Engineer: A phenylalanine in a loop of our target, a PilZ domain-containing protein from Planctomycetota, marks the site. The binder is a nanobody, numbered sequentially along its chain.

Target: MTTHDETVHGTGFISSTLSISGGSPLDGSATLFQLDGERFGEMHSLVELAISDQALEGRTAAPLSAGAAVSLGFEAPGTPARHGEVVKCDPCGEGWRIGIRLADAA

Starting nanobody: QVQLVESGGGLVQAGGSLRLSCAASGIILSKYFNAWYRQDPGKQRALVARIRSGRPPGYDDSVKGRFTISRDNAKNTVHLQMNSLKPEDTAVYYCNAFNADTFRFYWGQGTQVTVSS

How do they meet?

Analyst: Every structure and effect here is computed, with designs judged by their predicted interfaces rather than by experiment. That phenylalanine is target F40, flanked by binder F33 in CDR1 and R50, R52 and R55 in CDR2. CDR3 covers the neighbouring strands, with binder A100's backbone hydrogen-bonded to target S71 and H83.

Engineer: The first step is F33Y+R104E. Binder F33 lies against target F33, L35 and F40, while R104 has no stable contact. What happens?

Analyst: It outperforms the start in silico and becomes the best design so far. Y33 keeps those contacts and hydrogen-bonds to target L35's backbone, though binder D101 loses its bond to target H83. The added hydroxyl plausibly helps, but E104 may contribute.

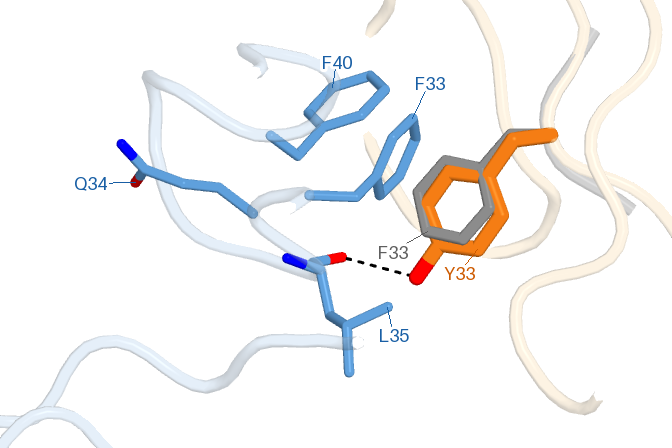
F33Y beside target F33, L35 and F40, with the old side chain gray, the new orange and the target blue. In every panel, a dashed line is a polar contact in that particular model; a bond that most other predictions lack is treated as absent in the text.

Engineer: What about F103Q+F105V? Binder F103 covers target T31, F33 and S71 to G73, and F105 meets target F33 and M43.

Analyst: The pair underperforms badly, with no reliable binding mode predicted. Removing both rings probably strips too much hydrophobic cover from the strands.

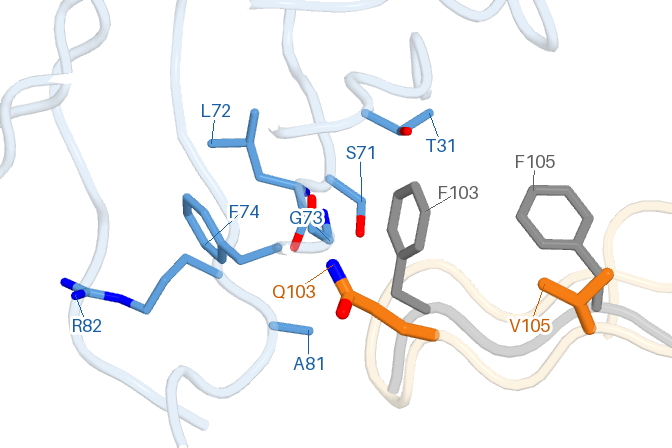
F103Q+F105V near target T31, S71, L72 and G73.

Engineer: And R52Y+G58R+F103W? Binder R52 touches target F40 and hydrogen-bonds to L35's backbone, G58 grazes target F40, and F103 covers the strands.

Analyst: This underperforms the best design so far. W103 keeps the strand contacts, and Y52 retains only target F40. R58 bonds to the target backbone from E38 to F40 and forms a salt bridge with E42, while binder R50 trades backbone bonds at target E38 and F40 for G41. Extra polar contacts evidently guarantee nothing.

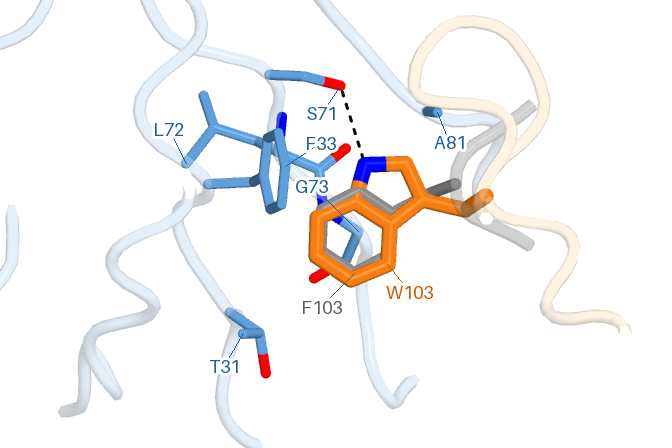
F103W against target T31, F33, S71 and G73.

Engineer: Take R50Y+G58S+T102R. Binder R50 lies along target F40, bonding to its backbone and E38's. G58 skims target F40, and T102 target A81.

Analyst: It underperforms in silico. Y50 still meets target F40 without those bonds, S58 has no lasting contact, and R102 remains peripheral. Binder Y33 and R52 also lose their bonds to target L35, so tyrosine may fit this loop less well than arginine.

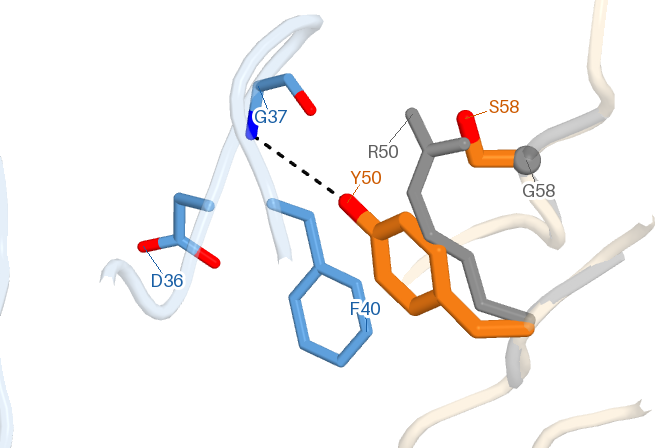
R50Y+G58S near target D36, G37 and F40.

Engineer: How about R52I+F105N? Binder R52 contacts target L35 and F40, and F105 target F33 and M43.

Analyst: That underperforms by a wide margin. I52 keeps only target F40, and N105 hardly reaches target M43. Asparagine may be too short there, but the two effects cannot be separated.

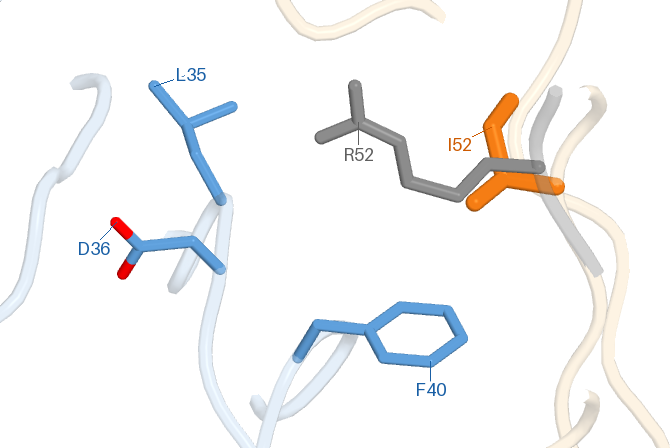
R52I beside target L35, D36 and F40.

Engineer: Consider R52F+F98W+F103L. Binder R52 meets the target loop, F98 rests on target F33, and F103 spans the strands.

Analyst: The design falls far behind and has no dependable pose. Leucine lacks phenylalanine's flat face, and the other substitutions may crowd the interface.

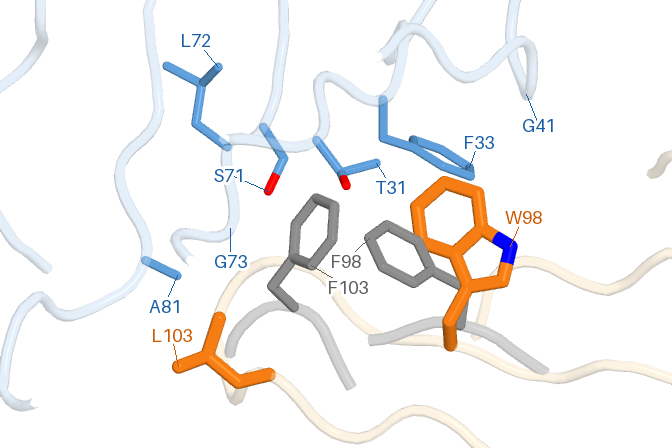
F103L and F98W near target T31, F33, S71 and G73.

Engineer: What of I51L+F105V? Binder I51 only brushes target F40, while F105 touches target F33 and M43.

Analyst: This one underperforms heavily, and the model cannot place it confidently. Short, branched valine may not reach target M43, though L51 could also disturb CDR2.

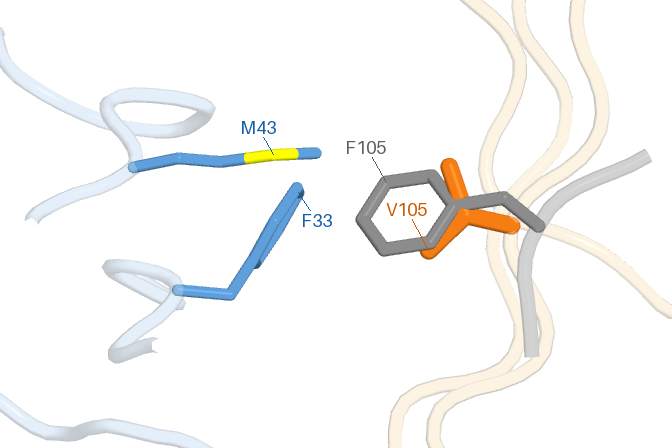
F105V beside target F33 and M43.

Engineer: And R50W+F98R? Binder R50 contacts target E38 and F40, and F98 target F33.

Analyst: It underperforms severely, with no credible pose. Arginine at 98 would put a charge against a hydrophobic patch, and tryptophan may be too bulky at 50.

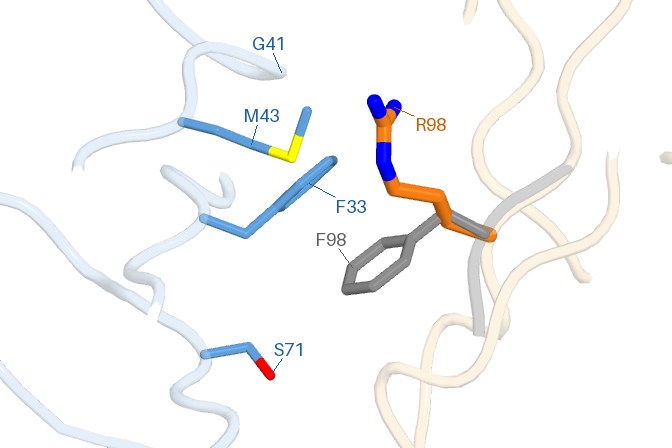
F98R near target F33, G41, M43 and S71.

Engineer: Now R50K+F103S, replacing the binder arginine along target F40 and the ring over the strands?

Analyst: The result is far poorer, and the placement uncertain. Lysine keeps the charge but lacks arginine's flat tip, while serine probably leaves the strands uncovered.

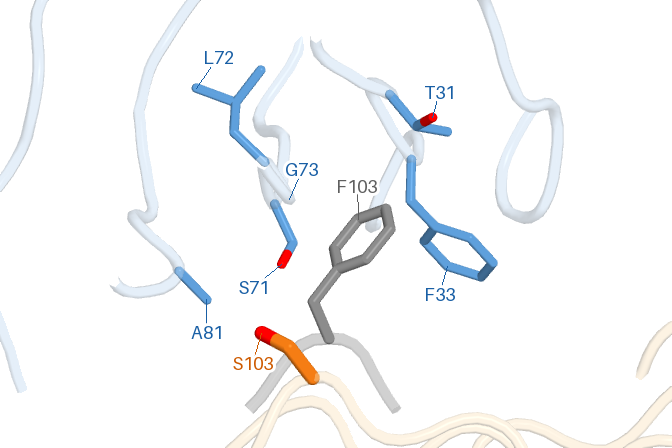
F103S near target T31, F33, S71 and G73.

Engineer: Then R50Y+R52L+R55K. Binder R50 and R52 flank target F40 and bond to the loop backbone, and R55 forms a salt bridge with target D36.

Analyst: Together they underperform greatly. The binder shifts, Y50 still touches target F40, and L52 and K55 make no lasting contact. Binder Y33 loses its bond to target L35 too. The loop seemingly gives up contacts with nothing in return.

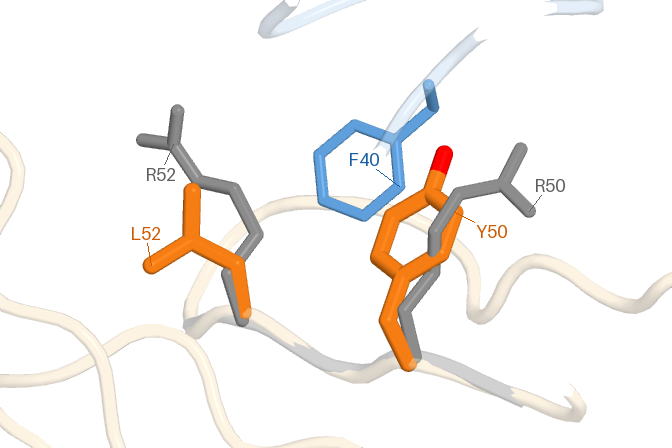
R50Y+R52L around target F40.

Engineer: What does R52K+F105E do? Binder R52 touches target L35 and F40, and F105 target F33 and M43.

Analyst: It underperforms sharply and yields no trustworthy complex. A negative charge beside those hydrophobic strand residues is a plausible cause.

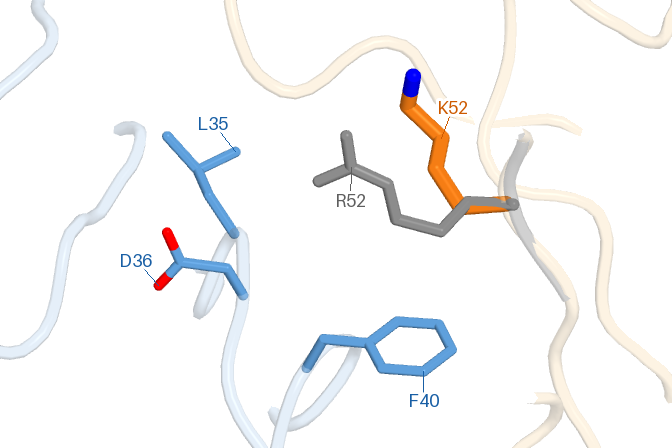
R52K near target L35, D36 and F40.

Engineer: And Y33V+A100Q? Binder Y33 meets target F33, L35 and F40, and A100's backbone bonds to target S71 and H83.

Analyst: The variant trails by a long way, without a settled pose. Valine gives up the ring and hydroxyl, and glutamine may not fit where the backbone approaches so closely.

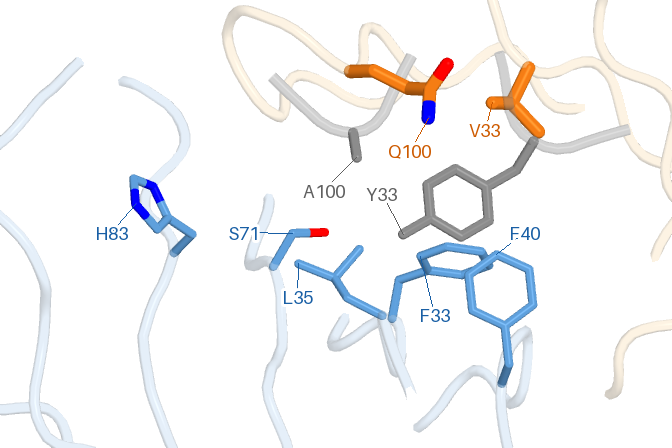
Y33V+A100Q among target F33, L35, F40, S71 and H83.

Engineer: Take T102I+F105Q. Binder T102 grazes target A81, and F105 touches target F33 and M43.

Analyst: This outperforms in silico and becomes the best design so far. I102 stays peripheral, Q105 keeps target M43, and binder F98 now reaches it too, while R52 loses its bond to target L35. Glutamine is longer than valine or asparagine and, unlike glutamate, neutral. That may explain its being tolerated, but the contacts do not clearly explain the gain.

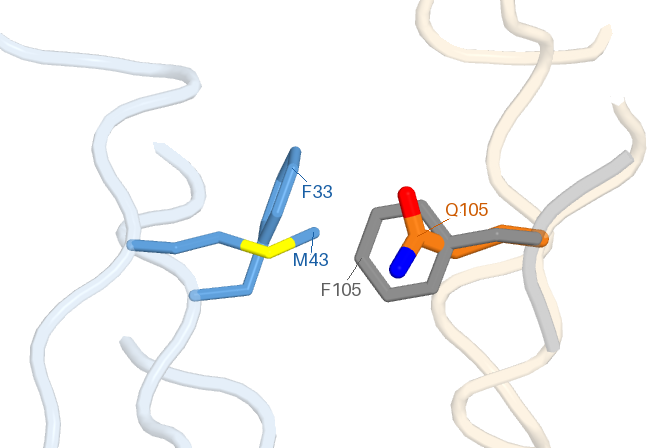
F105Q beside target F33 and M43.

Engineer: From there, R52K+R55I+G58M? Binder R52 touches target F40, R55 meets target D36 and F40, and G58 skims target F40.

Analyst: The trio outperforms its parent and is carried forward. The pose moves, K52 and I55 make no steady contact, and M58 settles against target G37 and F40. Binder framework L47 gains target F40, and binder F98 gains target L35 and S71. Binder Y33 and R50 lose their bonds to target L35 and E38, so closer nonpolar packing probably compensates.

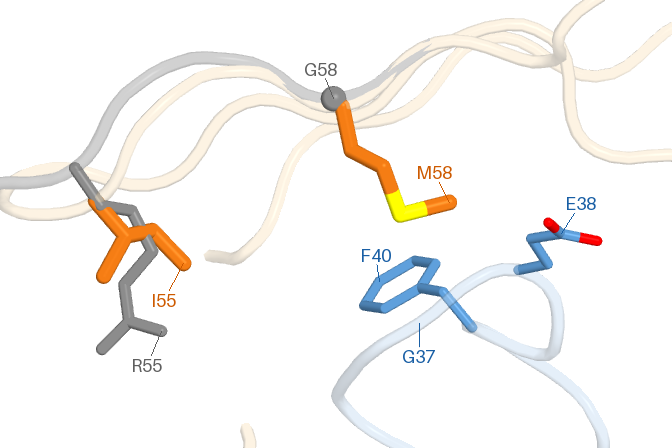
R55I+G58M near target G37, E38 and F40.

Engineer: How does R50L+I102L+F103N fare? Binder R50 lies on target F40, I102 brushes target A81, and F103 covers the strands, now including target M43.

Analyst: It underperforms markedly, with no convincing pose. Small, polar asparagine is probably a poor substitute for the ring, and leucine shortens the reach at 50.

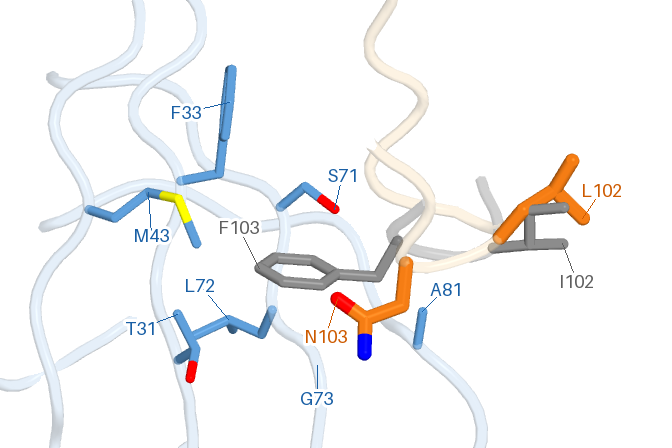
F103N and I102L near target T31, F33, S71 and A81.

Engineer: And Y33W+R50I? Both binder positions touch target F40, and Y33 also meets target L35.

Analyst: This lands far below the best design so far and cannot be positioned reliably. A larger ring and a branched side chain may both fit badly around target F40.

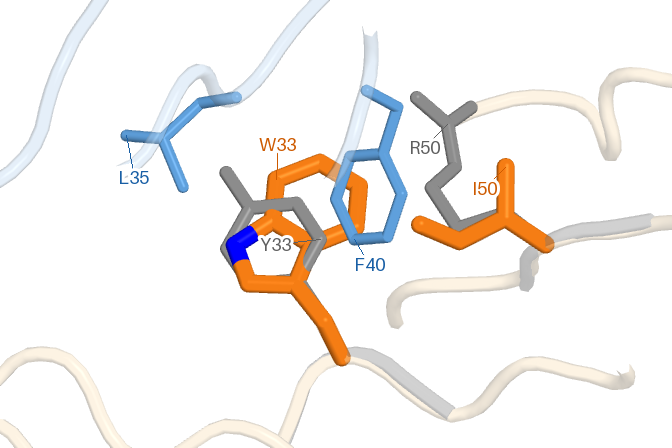
Y33W+R50I near target L35 and F40.

Engineer: What about A100I+F103S? Binder A100 touches target L35 and bonds to target S71 and H83, while F103 lies across the strands.

Analyst: It underperforms drastically, leaving the binding mode unresolved. Isoleucine may obstruct the backbone bonds, and serine again removes the ring.

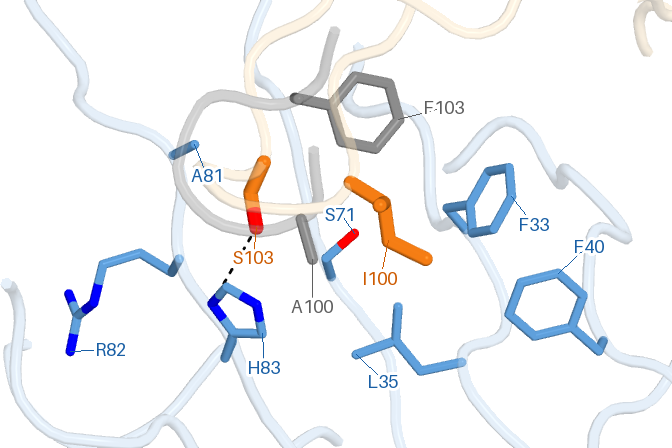
A100I+F103S near target F33, L35, S71 and H83.

Engineer: And R50H+F103A+Q105M? Binder R50 meets target F40, F103 covers the strands, and Q105 now just grazes target F33 and M43.

Analyst: The combination underperforms by a large amount, with no reliable pose. Losing the ring at 103 is a likely cause, though H50 or M105 may share the blame.

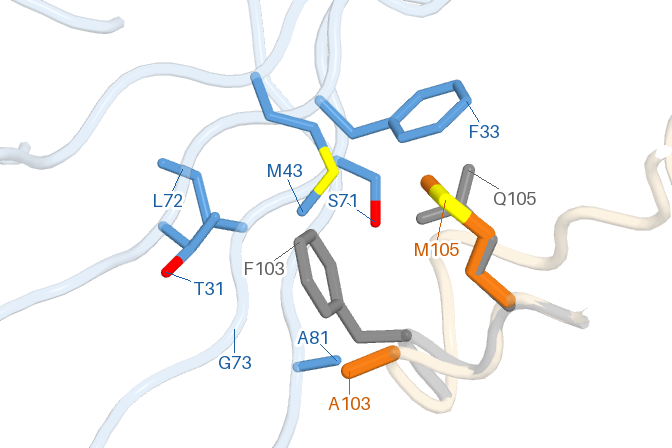
F103A+Q105M near target T31, F33, M43 and S71.

Engineer: Which design comes out best overall?

Analyst: The one carrying F33Y+R52K+R55I+G58M+T102I+R104E+F105Q. It far outperforms the start in silico, with a confidently predicted interface.

Final nanobody: QVQLVESGGGLVQAGGSLRLSCAASGIILSKYYNAWYRQDPGKQRALVARIKSGIPPMYDDSVKGRFTISRDNAKNTVHLQMNSLKPEDTAVYYCNAFNADIFEQYWGQGTQVTVSS

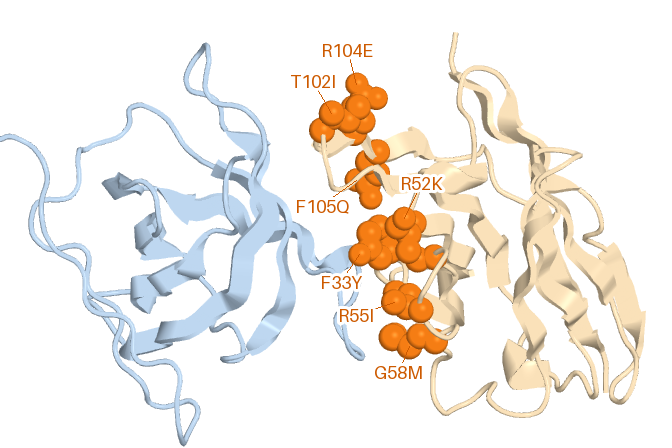
The final complex, with the target pale blue, the binder pale orange and the substituted side chains as orange spheres.

Engineer: So what does this target want?

Analyst: The predictions favor covering two neighbouring patches. Around target F40, they favor tyrosine at binder 33, leucine at 47, arginine at 50 and methionine at 58, while the arginines at 52 and 55 can go. On the strands, they favor phenylalanine at binder 98 and 103, a small alanine at 100 with its backbone bonded to target S71 and H83, and D101 bonded to target H83. Binder 105 accepts glutamine.

They disfavor replacing binder R50 or F103, resizing Y33, enlarging A100, and putting charged or short side chains at 105 or a charge at 98. Every substitution comes with others, so these preferences are inferences.